# Reshaping a nanobody against CutA

The target is the divalent-cation tolerance protein CutA from Bdellovibrionales.

Target sequence: MNKSLSKIIFCYSPFPNREEALNIAKKLKDQKLIACANVLSEGTSVFEWDGQIHEDAEVYVVFKTTLERSEDFVRTLEELHPYEVPAIVVLEAQANLSYAQWVKEQVTS

Starting nanobody, numbered sequentially along the chain: QVQLVESGGGLVQAGGSLRLSCAASGRTLLRAYTGWFRQAPGKEREFVAAIKKRDGSTYYADSVKGRFTISRDNAKNTVYLQMNSLKPEDTAVYYCAALGIYPDGDELTFYVDYWGQGTQVTVSS

Here is the predicted structure of the unmutated complex.
């Protein structure tokens, strides 16, 4: 048992562009659904949708929140997401205690 | 390449009806919202209607509420605009659009990610 670590929620979701990713991240932050969002540099995604192969530029976002907020976070992100069927990939992760505490403080009133 | 193809425009008498279709392909298929805008001669493009593809929620400009209906086919690649009780003021080029959103307070603000090429609708007196 590693008592220097605590659990947080780490969520990965691609977006079509940086502007939309930032606007949605700010909305989620304002609602205290996330502690932060890391908006990464643009990458290329390869996938098939409706019988067509796509090779699209996307902006990848990592959201951090708590287990307690995760259900409301996922529901809200899915509602606001610019894609019809967005990837919202949630992982339980362990983080250093000071960071996990900071995450908790950001999503509680 | 053309990702949004409008069809169904034409000439119709006032009080008549017309249905516009928008076939999506490419990256516009991925968007959660599709909408219609229109541009009358000498005027700016204005919002007409939008649909959230996942749950079918619809949004309308005040000028068309109760007369126009936006919908989506079961194959999920075509969006329709049913226009009833047409008026000469509805004469315009109608554009299908793939939409982005800005959450603005508790409301959604739409902006256009990709425009279709447009289809002419002419309503005669």
């Amino acid at each position: 048992m590693n008592k220097s670590l605590s659990k947080i929620i780490f969520c990965y979701s691609p977006f079509p562009n940086r502007e939309e990713a930032l606007n949605i991240a700010k909305k989620l932050k304002d609602q205290k659904l996330i502690a932060c969002a890391n908006v990464l540099s643009e990458g290329t995604s390869v996938f098939e949708w409706d019988g067509q192969i796509h090779e699209d530029a996307e902006v990848y976002v990592v959201f951090k929140t708590t287990l307690e907020r995760s259900e409301d976070f996922v529901r809200t992100l899915e509602e606001l997401h610019p894609y019809e069927v967005p990837a919202i990939v949630v992982l339980e992760a362990q983080a250093n205690l000071s960071y996990a505490q900071w995450v908790k403080e950001q999503v509680t009133s | 390449q053309v990702q949004l193809v409008e069809s169904g425009g034409g000439l119709v008498q006032a009080g008549g009806s017309l249905r516009l279709s928008c076939a999506a392909s490419g990256r516009t298929l991925l968007r959660a919202y599709t909408g219609w805008f229109r541009q009358a001669p000498g005027k700016e493009r204005e919002f007409v209607a939008a649909i959230k593809k996942r749950d079918g929620s619809t949004y309308y400009a005040d000028s068309v509420k109760g007369r126009f209906t936006i919908s989506r086919d079961n194959a999920k690649n075509t969006v329709y605009l049913q226009m009833n009780s047409l008026k000469p003021e509805d004469t315009a080029v109608y554009y299908c659009a793939a939409l982005g959103i800005y959450p603005d307070g508790d409301e959604l603000t739409f902006y256009v990610d990709y425009w279709g090429q447009g289809t002419q609708v002419t309503v005669s007196s």

Every structure and effect described here comes from a computed prediction of the interface, not from measurement.

## Design 1

Suppose L30R is introduced into the starting binder. What happens to its binding?

It is predicted to improve. In CDR1, Leu30 rests against the target's Phe47, Trp49 and Tyr83. Arg30 keeps the Tyr83 contact and a backbone hydrogen bond to target Glu84, and adds a salt bridge to target Glu58. Its long stem and charged tip seem to suit aromatic rings bordered by acids. This design becomes the template, the best so far, on which further changes are made.

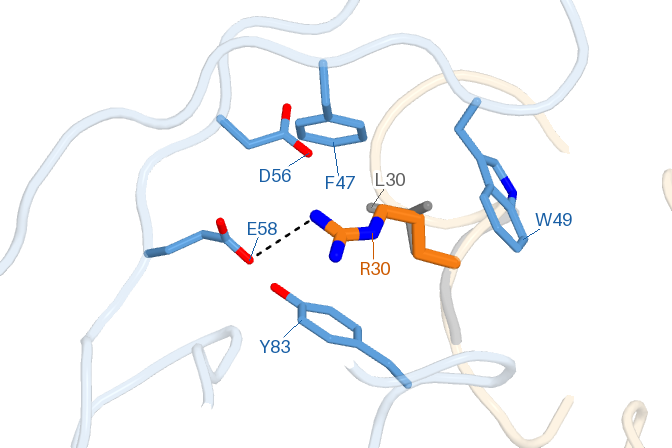
L30R, with the old side chain gray, the new one orange, and target Phe47, Trp49, Glu58 and Tyr83 blue. Throughout, dashed lines are the polar contacts of just the one model drawn; some don't hold up in repeat predictions, and the text doesn't count them.

## Design 2

Would A32P make the binder better?

Probably not; it looks far worse. Binder Ala32 forms a backbone hydrogen bond with target Pro82. Proline lacks an amide hydrogen and restricts the backbone, so it may disrupt this pairing, but the variant cannot be placed reliably on the target.

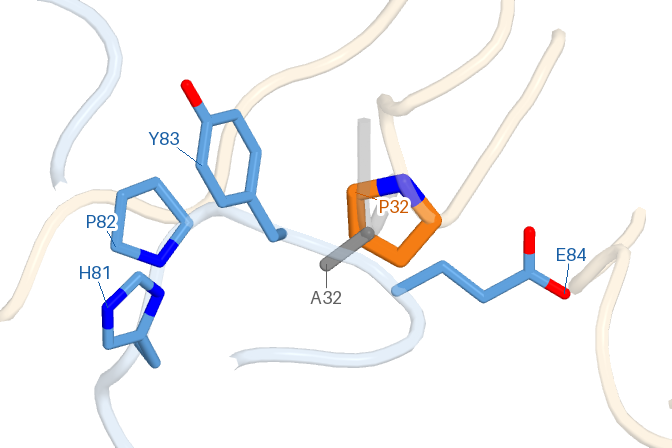
A32P beside target Pro82 and Tyr83.

## Design 3

Do R27K, L29N, R30I and A32K together leave binding unchanged?

No, predicted binding falls sharply. Within CDR1, Lys27 retains a salt bridge to target Asp56, and Asn29 trades target Trp49 for a hydrogen bond to Asp50. Ile30 loses the bridge to target Glu58, while Lys32 bonds to the target backbone at Glu79 and His81 instead of Pro82. These last losses are plausible causes, though neither is isolated.

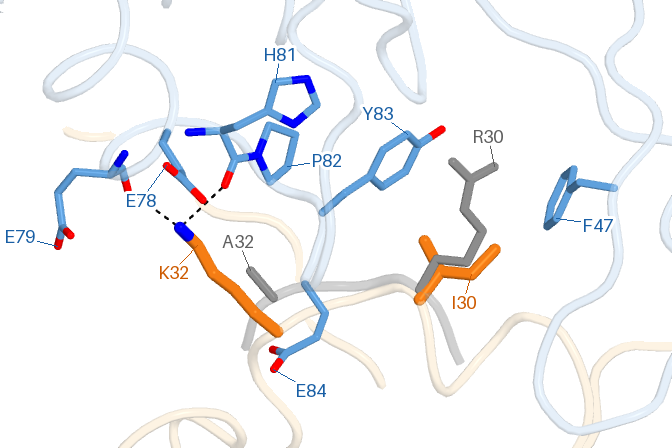
R30I and A32K near target Phe47, Glu79, His81 and Tyr83.

## Design 4

Do G26A and S57T compromise recognition of the target?

No, modelled recognition is about the same. Binder positions 26 in CDR1 and 57 in CDR2 make no lasting target contact before or after. Neither change is kept.

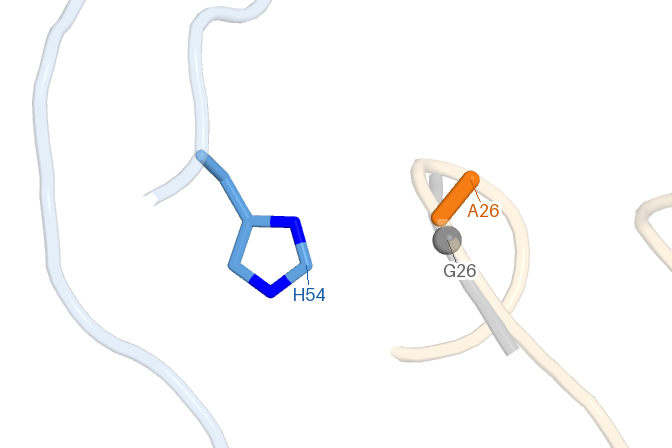
G26A near target His54.

## Design 5

Does combining L29G and G100S raise, lower or preserve binding?

It raises predicted binding. Gly29 gives up most of leucine's contact with target Trp49, while Ser100 in CDR3 settles against target Pro82 and hydrogen-bonds to its backbone. The binder shifts: its Lys52 and Tyr102 gain bonds to the target backbone, while its Arg27 loses such bonds and its Arg72 loses a salt bridge. The new seating may explain the gain. Both changes enter the template.

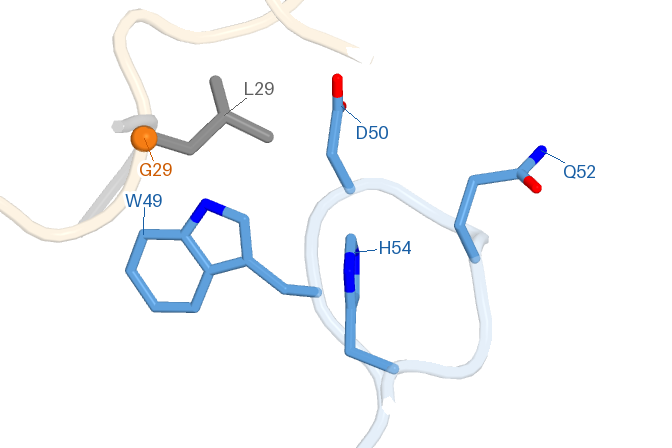
L29G near target Trp49 and Asp50.

## Design 6

Suppose K53R and R54Y are introduced. What happens to binding?

It is expected to weaken. In CDR2, Arg53 adds a salt bridge to target Glu84, but Tyr54 only grazes that residue, losing Arg54's hydrogen bond to its backbone. Giving up that bond and a positive charge near target acids may outweigh the new bridge.

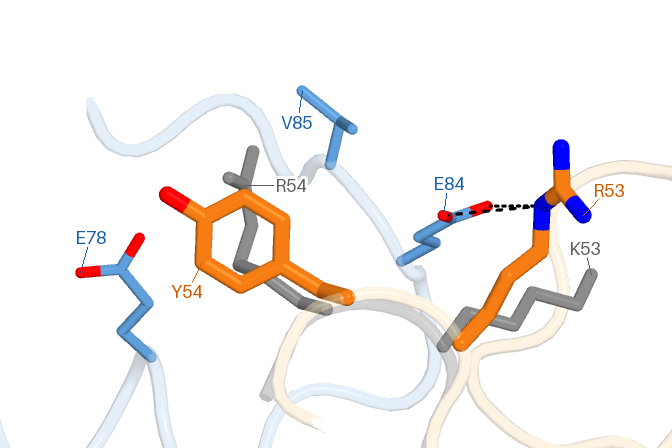
K53R and R54Y by target Glu78, Glu84 and Val85.

## Design 7

Would K53G with P103A improve the binder?

Probably not; the prediction is much poorer. Gly53 has no side chain to lay against target Glu84. Ala103 in CDR3 keeps its backbone bond to target Lys27 but leaves Leu80, and binder Tyr102 loses its hold on target Asn23 and Lys27. New CDR1 contacts apparently cannot offset this loosening.

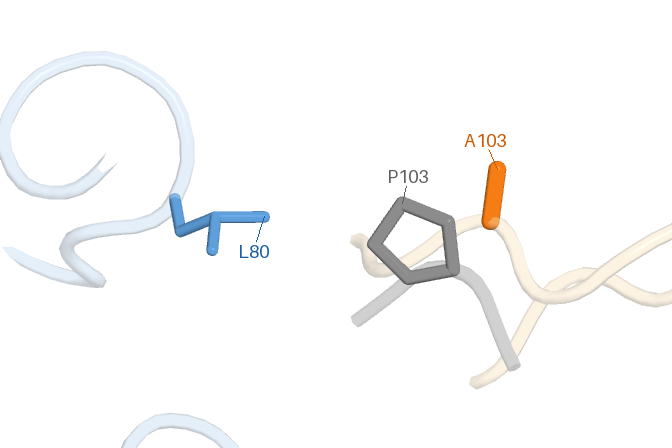
P103A beside target Leu80.

## Design 8

Does G26A alone leave binding unchanged?

Yes, predicted binding is essentially unchanged. The added methyl group only brushes target Asp50, and the template stays as it is.

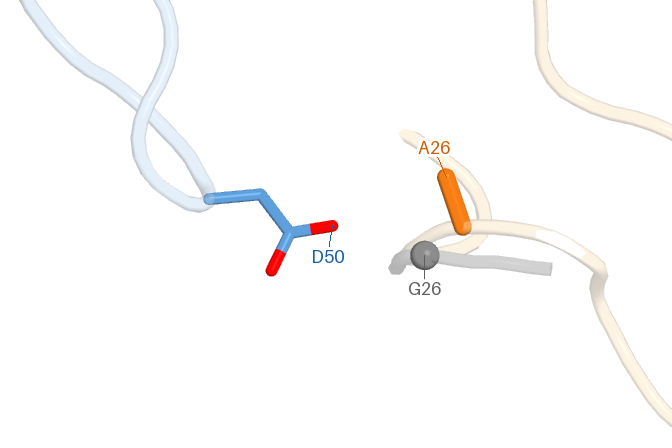
G26A near target Asp50.

## Design 9

Do R27I and R54K compromise recognition?

Yes, modelled recognition suffers badly. Binder Arg27 lies against target Trp49 and Asp50 and pairs with Glu84, whereas Ile27 offers only a backbone hydrogen bond to Trp49. Binder Lys54 exchanges the bond to Glu84's backbone for a salt bridge with target Glu78. Either change could be responsible.

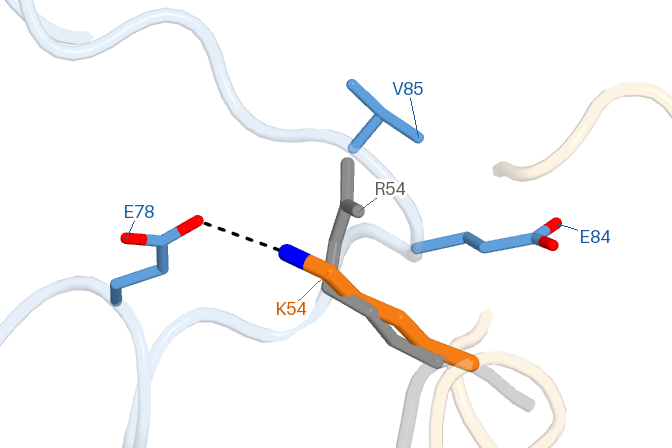
R54K among target Glu78, Glu84 and Val85.

## Design 10

Does G26R raise, lower or preserve binding?

It roughly preserves predicted binding. Unlike glycine, Arg26 reaches target Asp50, but it forms no salt bridge, suggesting that a peripheral touch adds little. The change is not kept.

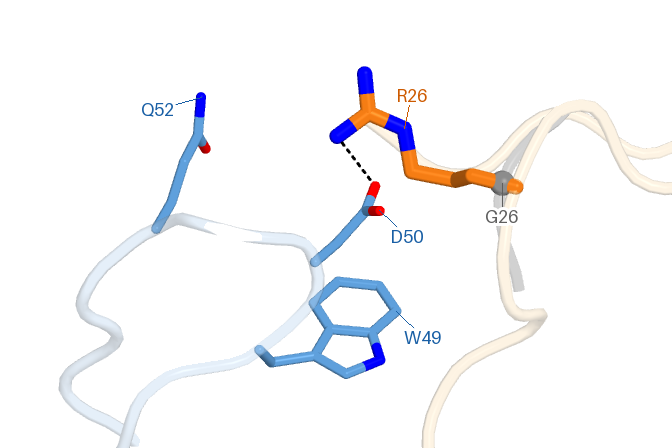
G26R near target Trp49, Asp50 and Gln52.

## Design 11

Suppose the binder receives E107S. What happens to binding?

Little change is predicted. Neither glutamate nor serine at this CDR3 position engages the target consistently, and the template retains Glu107.

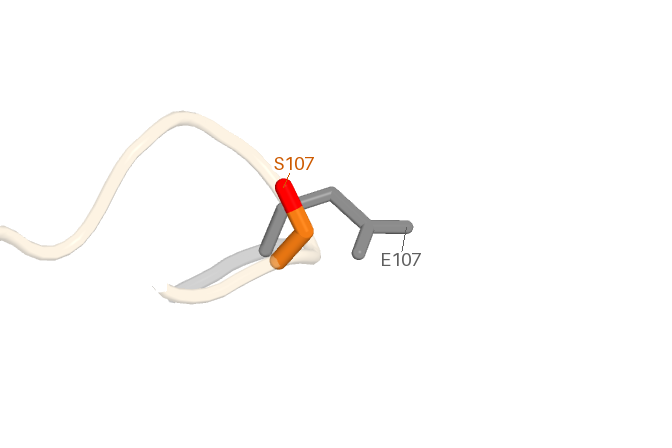
E107S, with no target residue close enough to draw.

## Design 12

Would G26L, R54H, Y102D and Y111H make a better binder?

Probably not; it looks far worse. In CDR3, Asp102 forms a salt bridge with target Lys27 but abandons tyrosine's contacts with Asn23 and Ile24. His111 lets go of target Glu19, Glu20 and Asn23, and binder His54 loses the bond to target Glu84. The binder shifts, and although its Leu26 nestles against target Phe47 and Trp49, this seemingly cannot replace the grip on the target helix.

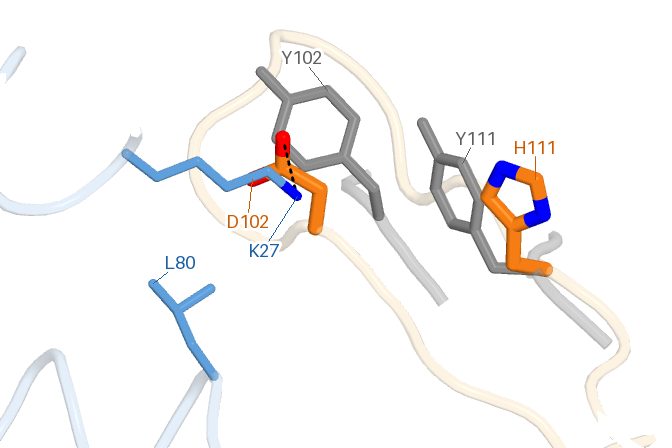
Y102D and Y111H with target Lys27 and Leu80, the old binder laid onto the new pose.

## Design 13

Do A32I, K52Y, R54Y and Y102T leave binding unchanged?

No, computed binding drops steeply. In the template, these positions hydrogen-bond to the target backbone at Pro82, Glu79, Glu84 and Asn23, respectively. Disturbing all three CDRs may remove too much support, but no dependable arrangement emerges to show how.

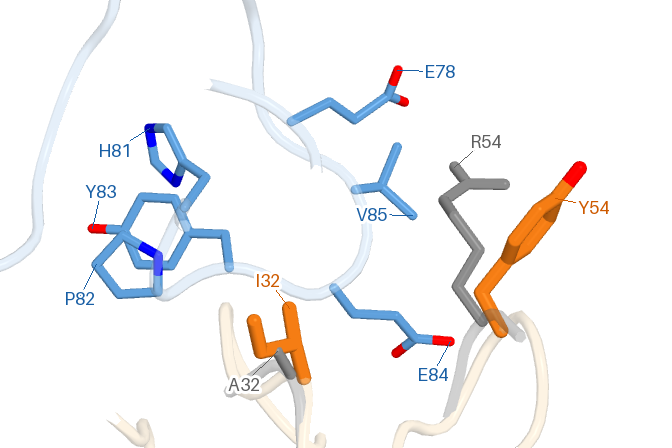
R54Y and A32I near target Glu78, Pro82 and Glu84, the variant laid onto the template's pose.

## Design 14

Does R27K compromise recognition?

No, predicted recognition is largely unaffected. Binder Lys27 still lies along target Trp49 and Asp50 and also reaches His54. Arginine's salt bridge to target Glu84 disappears, so it seems dispensable when a long, positive side chain remains. The template keeps Arg27.

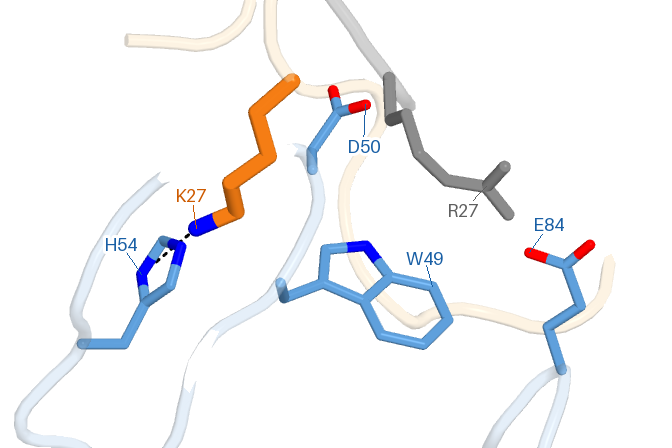
R27K with target Trp49, Asp50, His54 and Glu84.

## Design 15

Do R31F, K53R, S100Q and P103Y raise, lower or preserve binding?

They greatly lower predicted binding. Phe31 cannot reproduce binder Arg31's salt bridge to target Glu20, and the larger residues at 100 and 103 may crowd target Pro82 and Leu80. These ideas are tentative, because the variant's placement is uncertain.

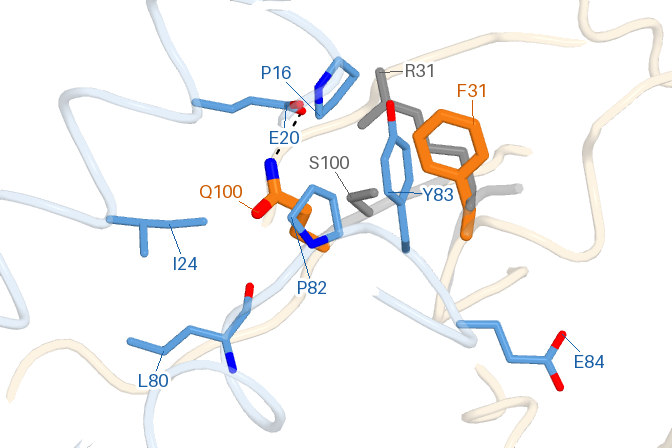
R31F and S100Q near target Pro16, Glu20 and Pro82.

## Design 16

Suppose R30W and K53H are introduced. What happens to binding?

It is predicted to weaken greatly. Binder Trp30 still meets target Tyr83 but forfeits arginine's salt bridges to Asp56 and Glu58. Binder His53 stays against target Glu84 and adds a hydrogen bond. The lost bridges are the likelier cause, although both changes remove positive charge.

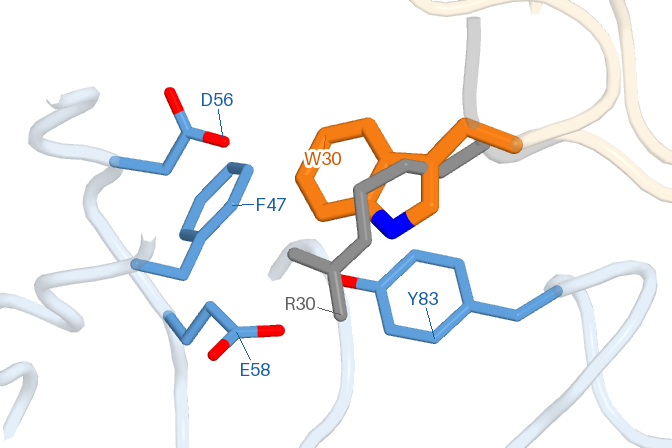
R30W among target Phe47, Asp56, Glu58 and Tyr83.

## Design 17

Would G26A, D55S, P103D and Y111F make the binder better?

Probably, yes; predicted binding improves. Binder Phe111 loses tyrosine's hydrogen bonds but keeps its ring against target Glu19 and Glu20. Binder Asp103 leaves target Leu80 yet retains its backbone bond to Lys27, whose charge it may complement. The binder's Ala26 scarcely reaches the target, and its Ser55 makes no lasting contact.

Elsewhere, binder Lys52 gains a salt bridge to target Glu79, and binder Ser100 switches its hydrogen bond from target Pro82 to Glu20. G26A is neutral alone, and the other changes cannot be separated. All four are kept.

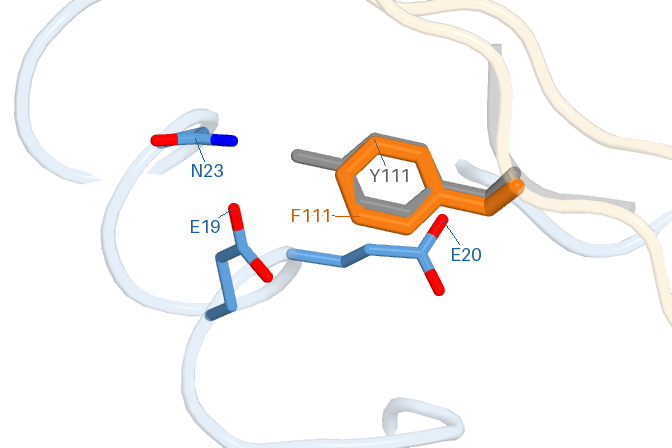
Y111F beside target Glu19, Glu20 and Asn23.

## What CutA wants from a binder

Design 17 is the best overall and is predicted to bind far better than the starting nanobody. It carries G26A, L29G, L30R, D55S, G100S, P103D and Y111F.

Final sequence: QVQLVESGGGLVQAGGSLRLSCAASARTGRRAYTGWFRQAPGKEREFVAAIKKRSGSTYYADSVKGRFTISRDNAKNTVYLQMNSLKPEDTAVYYCAALSIYDDGDELTFFVDYWGQGTQVTVSS

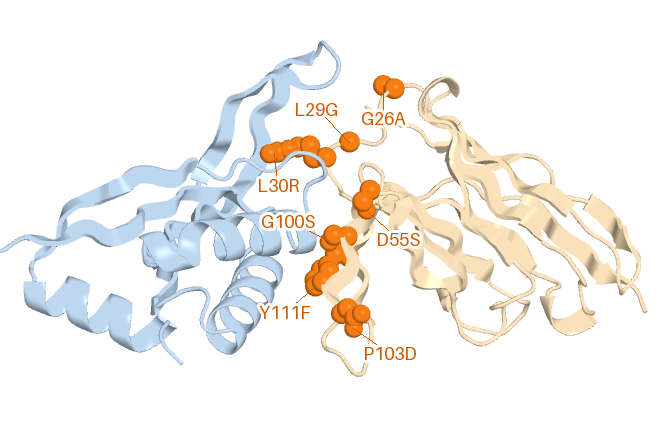
The final complex, with the target pale blue, the binder pale orange and side chains that differ from the start as orange spheres.

The predictions favor long, positive side chains in CDR1 and CDR2 facing this acidic target. Binder Arg30 has the clearest support, lying against target Phe47 and Tyr83 while pairing with Asp56 and Glu58. Binder Arg31, Lys52 and Lys53 pair with target Glu20, Glu79 and Glu84, respectively, and binder Arg54 rests on target Glu84 and Val85. Arginine or lysine serves at binder position 27.

They also favor small binder residues, Ala32 and Ser100, beside target Pro82, and aromatic rings at binder positions 102 and 111 against the helix bearing target Glu19 to Ile24. Most of this evidence comes from grouped changes.

The models disfavor proline at binder position 32, along with combinations that replace the binder's Arg30, Arg54 or Tyr102, even when a new salt bridge appears. The single changes tried at peripheral binder positions 26 and 107 offer little predicted gain.